Student: The target is a PIN domain-containing protein from Cyanophyceae: MIAKLKRLCLDTNVYIIGIQDINSPEAEILRAIGYFDNSTATVTAEIVLSDEIIDQVRRVGKYLWNKDQAGFAIGLIWSHLNFHYVNYSLEWKQELEKIIIDDQIPNEDIEIYLTAKLGESDYFISSNRELIKAIATFKCLTPLEFIDQFLA

The starting binder is a nanobody: QVQLVETGGGLVQPGGSLRLSCTASGFTVSKSIMNWVRQAPGKGLEWLSGIAAKRGNTYYADSVKGRFTISRDNAKNTLYLQMNSLQPDDTAVYFCARNSGGGIFRFFSYWGQGTQVTVSS

Folding the sequences together gives this model.
Amino acid sequence: MIAKLKRLCLDTNVYIIGIQDINSPEAEILRAIGYFDNSTATVTAEIVLSDEIIDQVRRVGKYLWNKDQAGFAIGLIWSHLNFHYVNYSLEWKQELEKIIIDDQIPNEDIEIYLTAKLGESDYFISSNRELIKAIATFKCLTPLEFIDQFLA
Amino acid sequence: QVQLVETGGGLVQPGGSLRLSCTASGFTVSKSIMNWVRQAPGKGLEWLSGIAAKRGNTYYADSVKGRFTISRDNAKNTLYLQMNSLQPDDTAVYFCARNSGGGIFRFFSYWGQGTQVTVSS
Repeated sequence: MIAKLKRLCLDTNVYIIGIQDINSPEAEILRAIGYFDNSTATVTAEIVLSDEIIDQVRRVGKYLWNKDQAGFAIGLIWSHLNFHYVNYSLEWKQELEKIIIDDQIPNEDIEIYLTAKLGESDYFISSNRELIKAIATFKCLTPLEFIDQFLA
Repeated sequence: QVQLVETGGGLVQPGGSLRLSCTASGFTVSKSIMNWVRQAPGKGLEWLSGIAAKRGNTYYADSVKGRFTISRDNAKNTLYLQMNSLQPDDTAVYFCARNSGGGIFRFFSYWGQGTQVTVSS
């Protein structure tokens, strides 16, 4: 049974851990959305992306692997996933200012949060429990929670 | 049962060309992430090139970009590596490898036996 989901946003570490560790909950999610093999996808939701998510995956991938392998990992996002891209805009600037004034989201996580929010994500998936607890405005799940709710 | 068999290696002079083949059974090459890697004497594994499933976008390490071309033939279920402008530093055992659900660079689900390429005067 395919879950009723339109849009998902994945924290950067879901990509990184899922690519590195075949046995991780993150890898199970990447398999389910078709990152490794679109023909085995069980989740057809659009994956919400932004320059910041792509840049974070690139930067961490360069550190953990190398530049060429990080490029290939990002290339698979473009070639295998059905995505919704959130561009820099006036709305982005206005929302950024509100979040800075509110001072509830760690600075390094602000643009990931904005991506999920402005992309109108049904769920944001992260293992960063501090970030999840700080977000009050939409549904967040850990990788294991997402698996239990949508892939069981 | 999944198998990968590399062929096409050999001895070639500097500046020469070779085409390596990887014949697959037990799965469909065009629906998989496929890679070429090599291991030079006394060195670790070096990822060279990858081809995505579906439309088959191709990716290359800087060390081989412009000289090597990855491709596939869906009718023959075969992956290729065309290697041009070969130099002695390209001497290695070359492997094709498949990803099947994680670990796309250092953990491949399946490997071939490898084929030796030697570039020497």

Where do they meet?

Tutor: At a largely helical site. Numbering each chain sequentially, the binder's Ile33 in CDR1 rests on target Phe36, Phe72, Leu76 and His80. CDR2 reaches target Asn38, Phe72, Gly75 and His80, while CDR3 hydrogen-bonds to target Ile19 and Arg31 and covers nearby hydrophobic residues. The framework touches the target's Lys67 to Phe72 stretch. All structures and outcomes here are computed, not measured.

Student: What does A52S do in CDR2, where Ala52 leans on target His80?

Tutor: It is predicted to be harmful, so the starting sequence remains the working design. The variant cannot be placed reliably; perhaps a hydroxyl suits this contact less than a plain methyl.

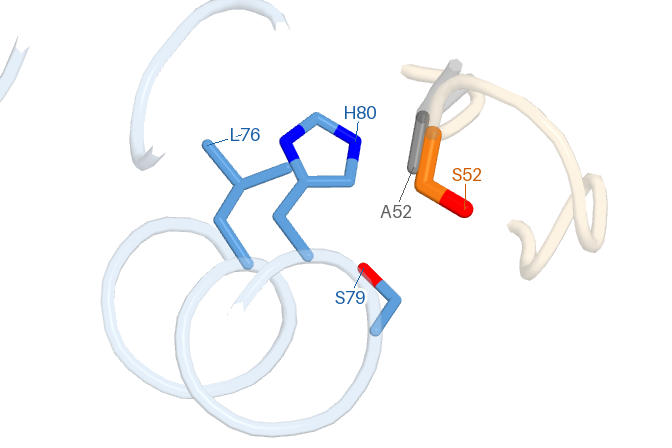
A52S beside target Leu76, Ser79 and His80, with the old side chain gray, the new one orange and target residues blue. Each close-up shows one of several predicted models, with close polar atoms joined by dashes; a bond that most other predictions lack is treated as absent in the text.

Student: And R106N? Arg106 in CDR3 has no consistent contact with the target.

Tutor: This is predicted to be helpful and enters the working design. Asn106 has no steady partner either, but binder Phe105 gains contact with target Ile19, suggesting an indirect effect on loop shape.

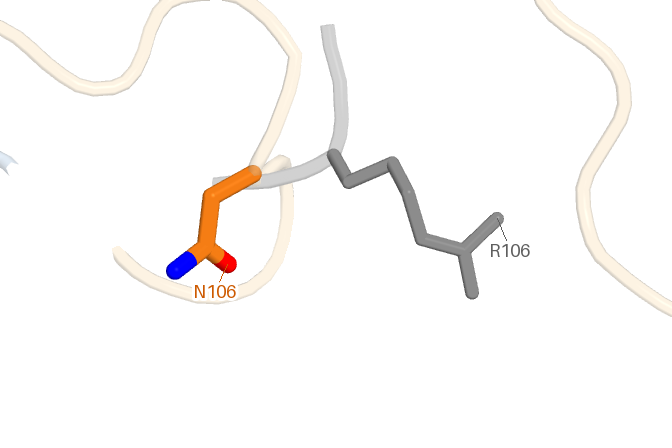
R106N, with no target residue close enough to draw.

Student: Binder Gly102 grazes target Gly18, Ile19, Ile22, Arg31 and Phe36. What about G102Q?

Tutor: The substitution is predicted to be very harmful. No dependable binding arrangement emerges, possibly because glutamine needs room that this stretch of CDR3 lacks.

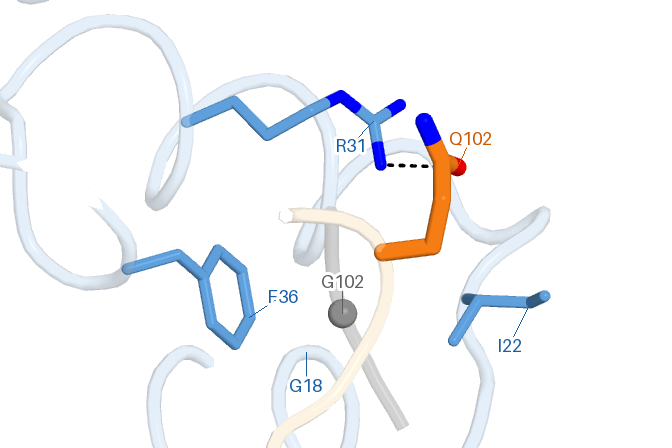
G102Q with target Gly18, Ile22, Arg31 and Phe36.

Student: How does Y59V fare, given that Tyr59 in CDR2 lies against target Phe72 and Gly75?

Tutor: Valine is predicted to be very harmful, and its contacts are uncertain. A short, branched side chain probably cannot replace the broad face of a ring.

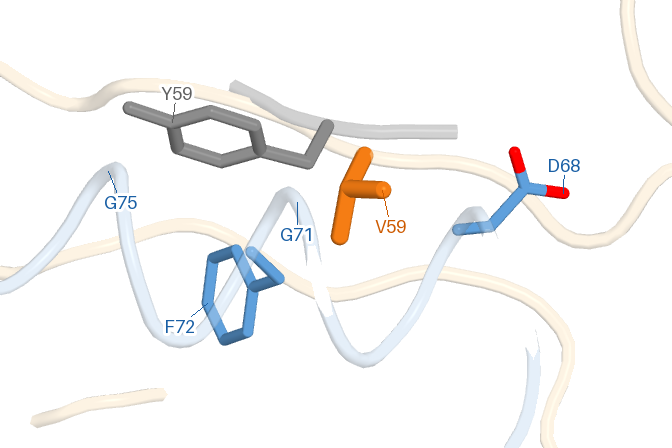
Y59V with target Asp68, Gly71, Phe72 and Gly75.

Student: And Y59N, putting an amide in place of that same ring?

Tutor: That too is predicted to be very harmful. The complex is poorly defined, but polarity alone seems no substitute for tyrosine's packing.

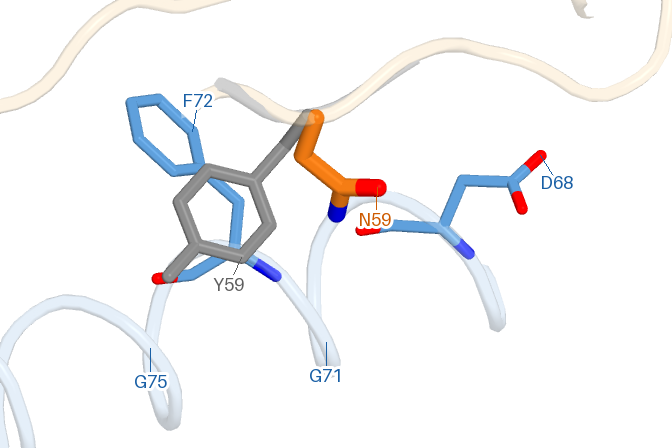
Y59N laid onto the earlier design's pose, with target Asp68, Gly71, Phe72 and Gly75.

Student: Binder Phe105 sits among target Ile19, Trp65, Gln69, Phe72 and Ala73. What happens with F105Y?

Tutor: The added hydroxyl is predicted to be strongly harmful. There is no trustworthy pose to inspect, though burying a polar group in mostly nonpolar surroundings could be costly.

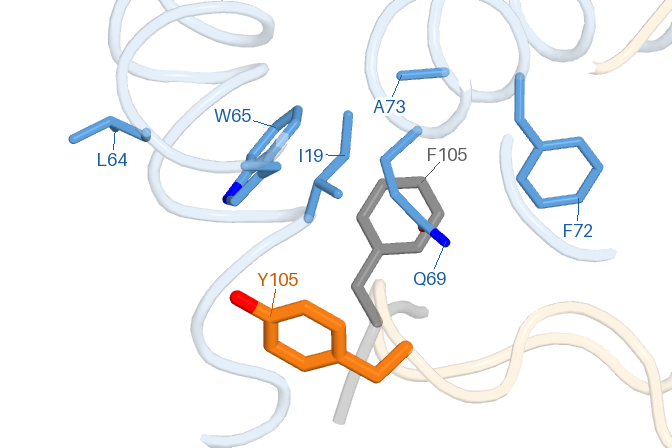
F105Y with target Ile19, Leu64, Trp65, Gln69, Phe72 and Ala73.

Student: What of G103V? Binder Gly103 hydrogen-bonds to target Ile19, backbone to backbone.

Tutor: It is predicted to be harmful, leaving the binder's placement unclear. Glycine allows backbone angles that valine resists, and the bond may depend on them.

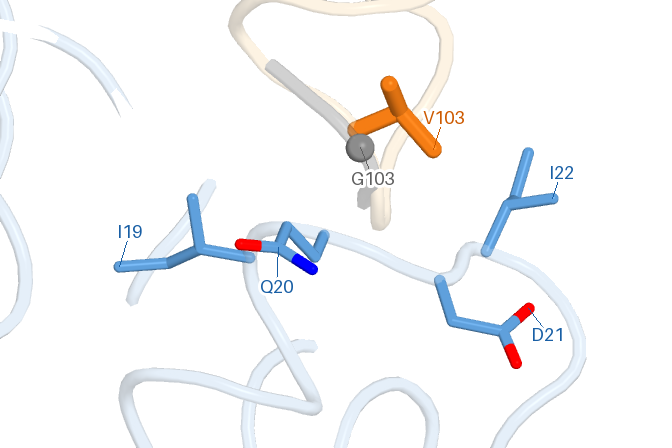
G103V with target Ile19, Gln20, Asp21 and Ile22.

Student: Gly50 in CDR2 only brushes target Phe72. What does G50Y bring?

Tutor: A change predicted to be very harmful. The new contacts cannot be read reliably, but so large a ring may crowd the interface.

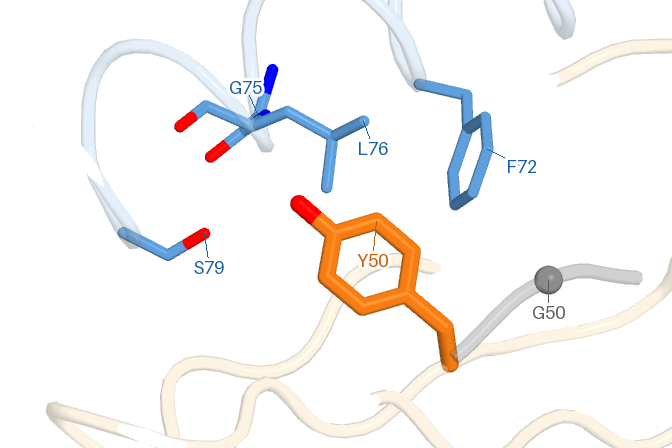
G50Y with target Phe72, Gly75, Leu76 and Ser79.

Student: Back at the tyrosine against target Phe72 and Gly75, what about Y59A?

Tutor: Alanine is predicted to be harmful, though less so than valine or asparagine. The pose is again unsettled. Losing the ring probably hurts all three, but the contacts don't explain alanine's milder penalty.

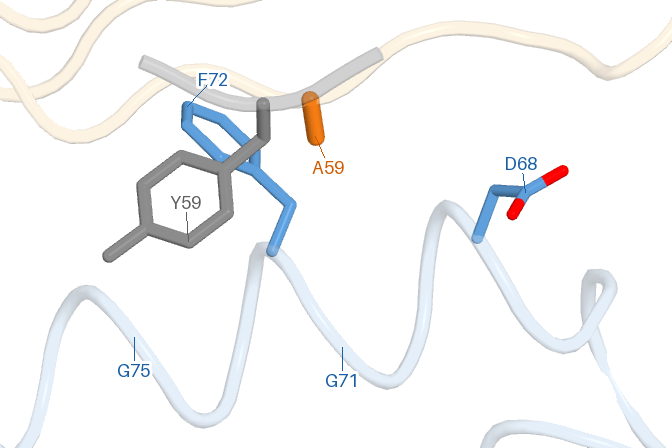
Y59A with target Asp68, Gly71, Phe72 and Gly75.

Student: And G103R, at the glycine bonded to target Ile19?

Tutor: Like valine, arginine is predicted to be harmful, with no clear docking geometry. Two such different replacements suggest that the loop needs glycine's flexibility or small size.

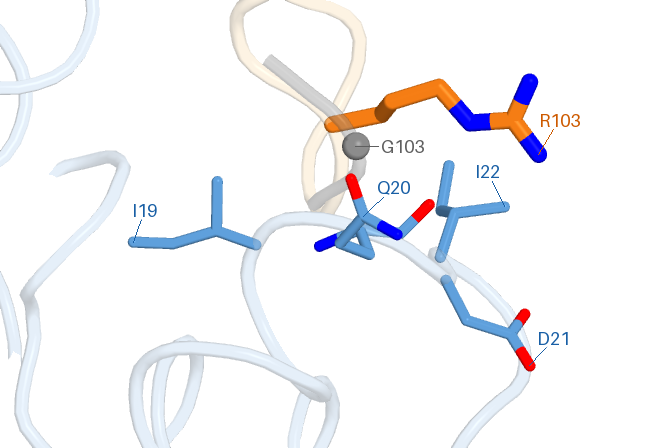
G103R with target Ile19, Gln20, Asp21 and Ile22.

Student: Binder Ile33 touches target Phe36, Phe72, Leu76 and His80. How does I33F do?

Tutor: It is predicted to be very harmful. No convincing fit is found; the ring is hydrophobic too, but likely too bulky for the space.

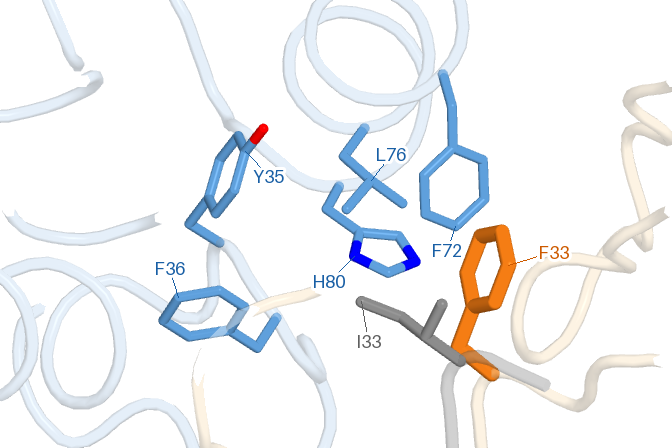
I33F with target Tyr35, Phe36, Phe72, Leu76 and His80.

Student: What about G101N, where the binder's Gly101 backbone hydrogen-bonds to target Arg31?

Tutor: This substitution is predicted to be harmful. The resulting structure is doubtful, but a side chain might turn the backbone away from that arginine.

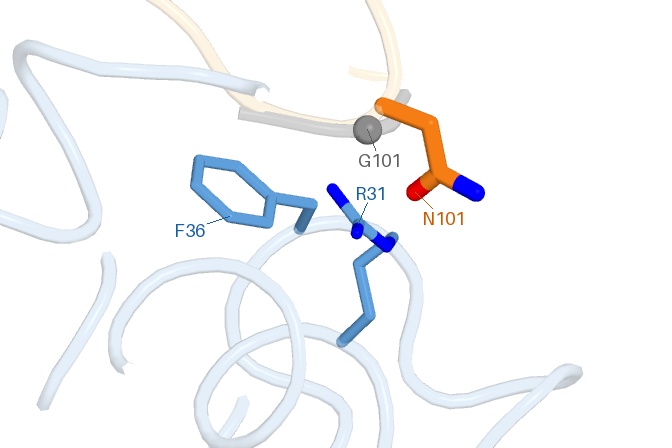
G101N with target Arg31 and Phe36.

Student: And G102Y, at the glycine skimming target Gly18, Ile19, Ile22, Arg31 and Phe36?

Tutor: Tyrosine is predicted to be very harmful, as glutamine is. Neither gives a reliable complex, consistent with too little room for a large side chain.

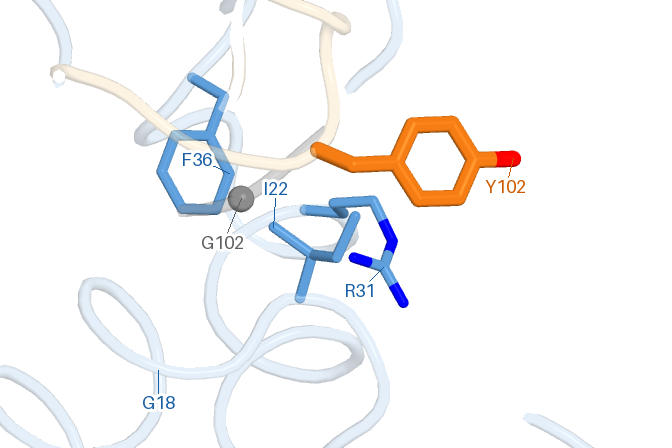
G102Y with target Gly18, Ile22, Arg31 and Phe36.

Student: Binder Ile104 contacts target Ile19 and Phe36, and shares a backbone hydrogen bond with that Ile19. What does I104L do?

Tutor: It is predicted to be helpful and joins R106N in the working design. Leu104 keeps both interactions with target Ile19 and trades Phe36 for Phe72, Ala73 and Leu76. Moving the branch point outward apparently fits the same hydrophobic volume better against that helix.

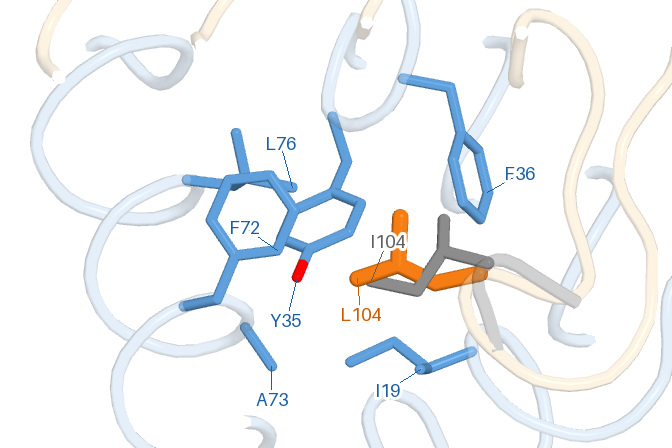
I104L with target Ile19, Tyr35, Phe36, Phe72, Ala73 and Leu76.

Student: Asn57 in CDR2 just reaches target Ser79. What about N57F?

Tutor: Phenylalanine is predicted to be helpful and is carried forward. It lies on target Phe72, Gly75 and Ser79. Binder Lys54 now touches target His80 and hydrogen-bonds to its backbone, and binder Arg55 meets target Ser79. Binder Tyr59 loses its packing and hydrogen bond with target Gly75, but the wider coverage of the helix probably outweighs that.

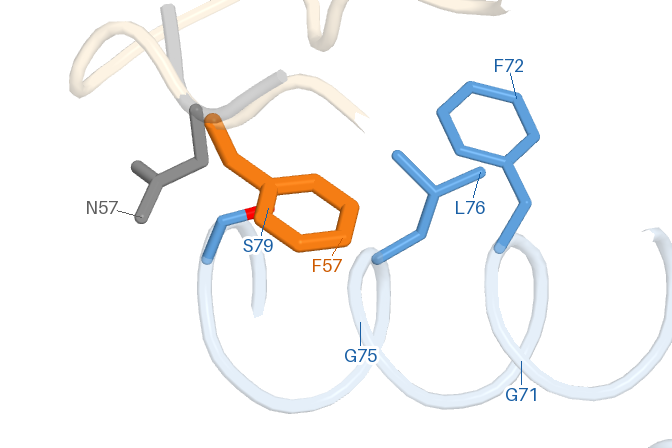
N57F with target Gly71, Phe72, Gly75, Leu76 and Ser79.

Student: With binder Arg55 now against target Ser79, how does R55I fare?

Tutor: It is predicted to be very harmful. Ile55 makes no lasting target contact, and binder Lys54 loses both interactions with target His80. Arginine's reach may help seat this part of CDR2.

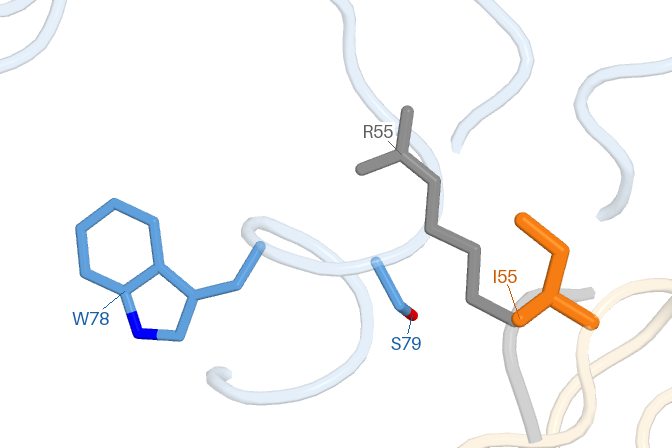
R55I with target Trp78 and Ser79.

Student: Asn99 in CDR3 rests on target Phe36. What happens with N99F?

Tutor: The change is predicted to be harmful. Phe99 still meets target Phe36, but the backbone hydrogen bonds from binder Gly101 to target Arg31 and binder Gly103 to target Ile19 disappear. The extra bulk may displace the glycine stretch.

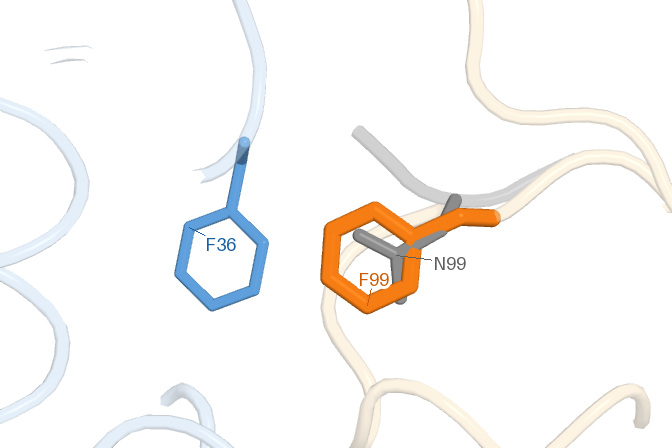
N99F with target Phe36.

Student: And Y59F, now that binder Tyr59 contacts target Asp68, Gly71 and Phe72?

Tutor: Removing the hydroxyl is predicted to be harmful. Phe59 settles on target Phe72 and Gly75, binder Phe57 loses both of those contacts, and binder Lys54 loses its bond to the target's His80 backbone. The hydroxyl may position the ring so that both aromatics fit.

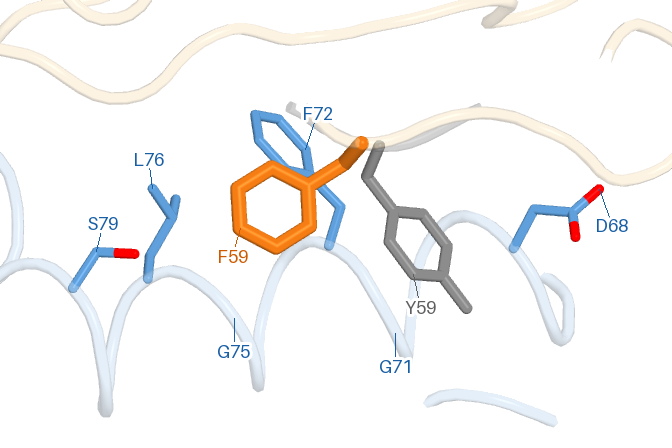
Y59F with target Asp68, Gly71, Phe72, Gly75, Leu76 and Ser79.

Student: Which design comes out best overall?

Tutor: R106N/I104L/N57F, predicted to be far better than the start, with a confidently modelled interface: QVQLVETGGGLVQPGGSLRLSCTASGFTVSKSIMNWVRQAPGKGLEWLSGIAAKRGFTYYADSVKGRFTISRDNAKNTLYLQMNSLQPDDTAVYFCARNSGGGLFNFFSYWGQGTQVTVSS

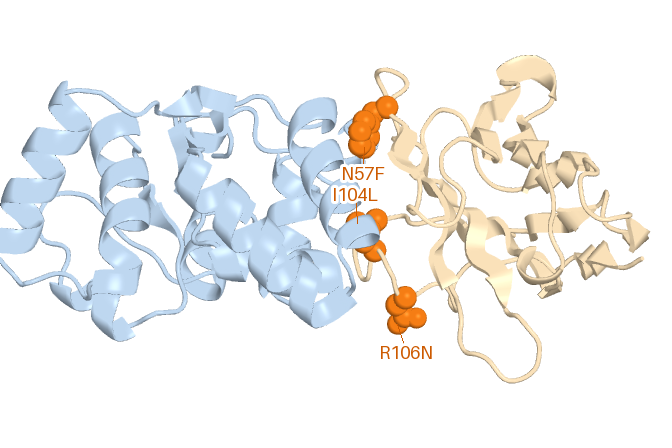
The final complex, target pale blue and binder pale orange, with the side chains changed by R106N/I104L/N57F as orange spheres.

Student: So what does this target want from a binder?

Tutor: The predictions favor closely fitted hydrophobic cover around target Phe72, supplied by binder Ile33, Trp47, Phe57, Tyr59, Leu104 and Phe105. Shape matters: leucine is preferred to isoleucine at 104, phenylalanine to tyrosine at 105, and tyrosine to every alternative tried at 59.

They also favor glycines at binder positions 101 to 103, where the backbone bonds to target Arg31 and Ile19, with asparagines at 99 and 106. In CDR2, Ala52 through Arg55 hold the edge at target Asn38, Ser79 and His80. Binder Asp62 forms a salt bridge with target Lys67, though no substitution tests it or binder Trp47.

They argue against extra bulk at binder positions 33, 50, 99 and 101 to 103, added hydroxyls at 52 and 105, and exchanging Arg55 for isoleucine.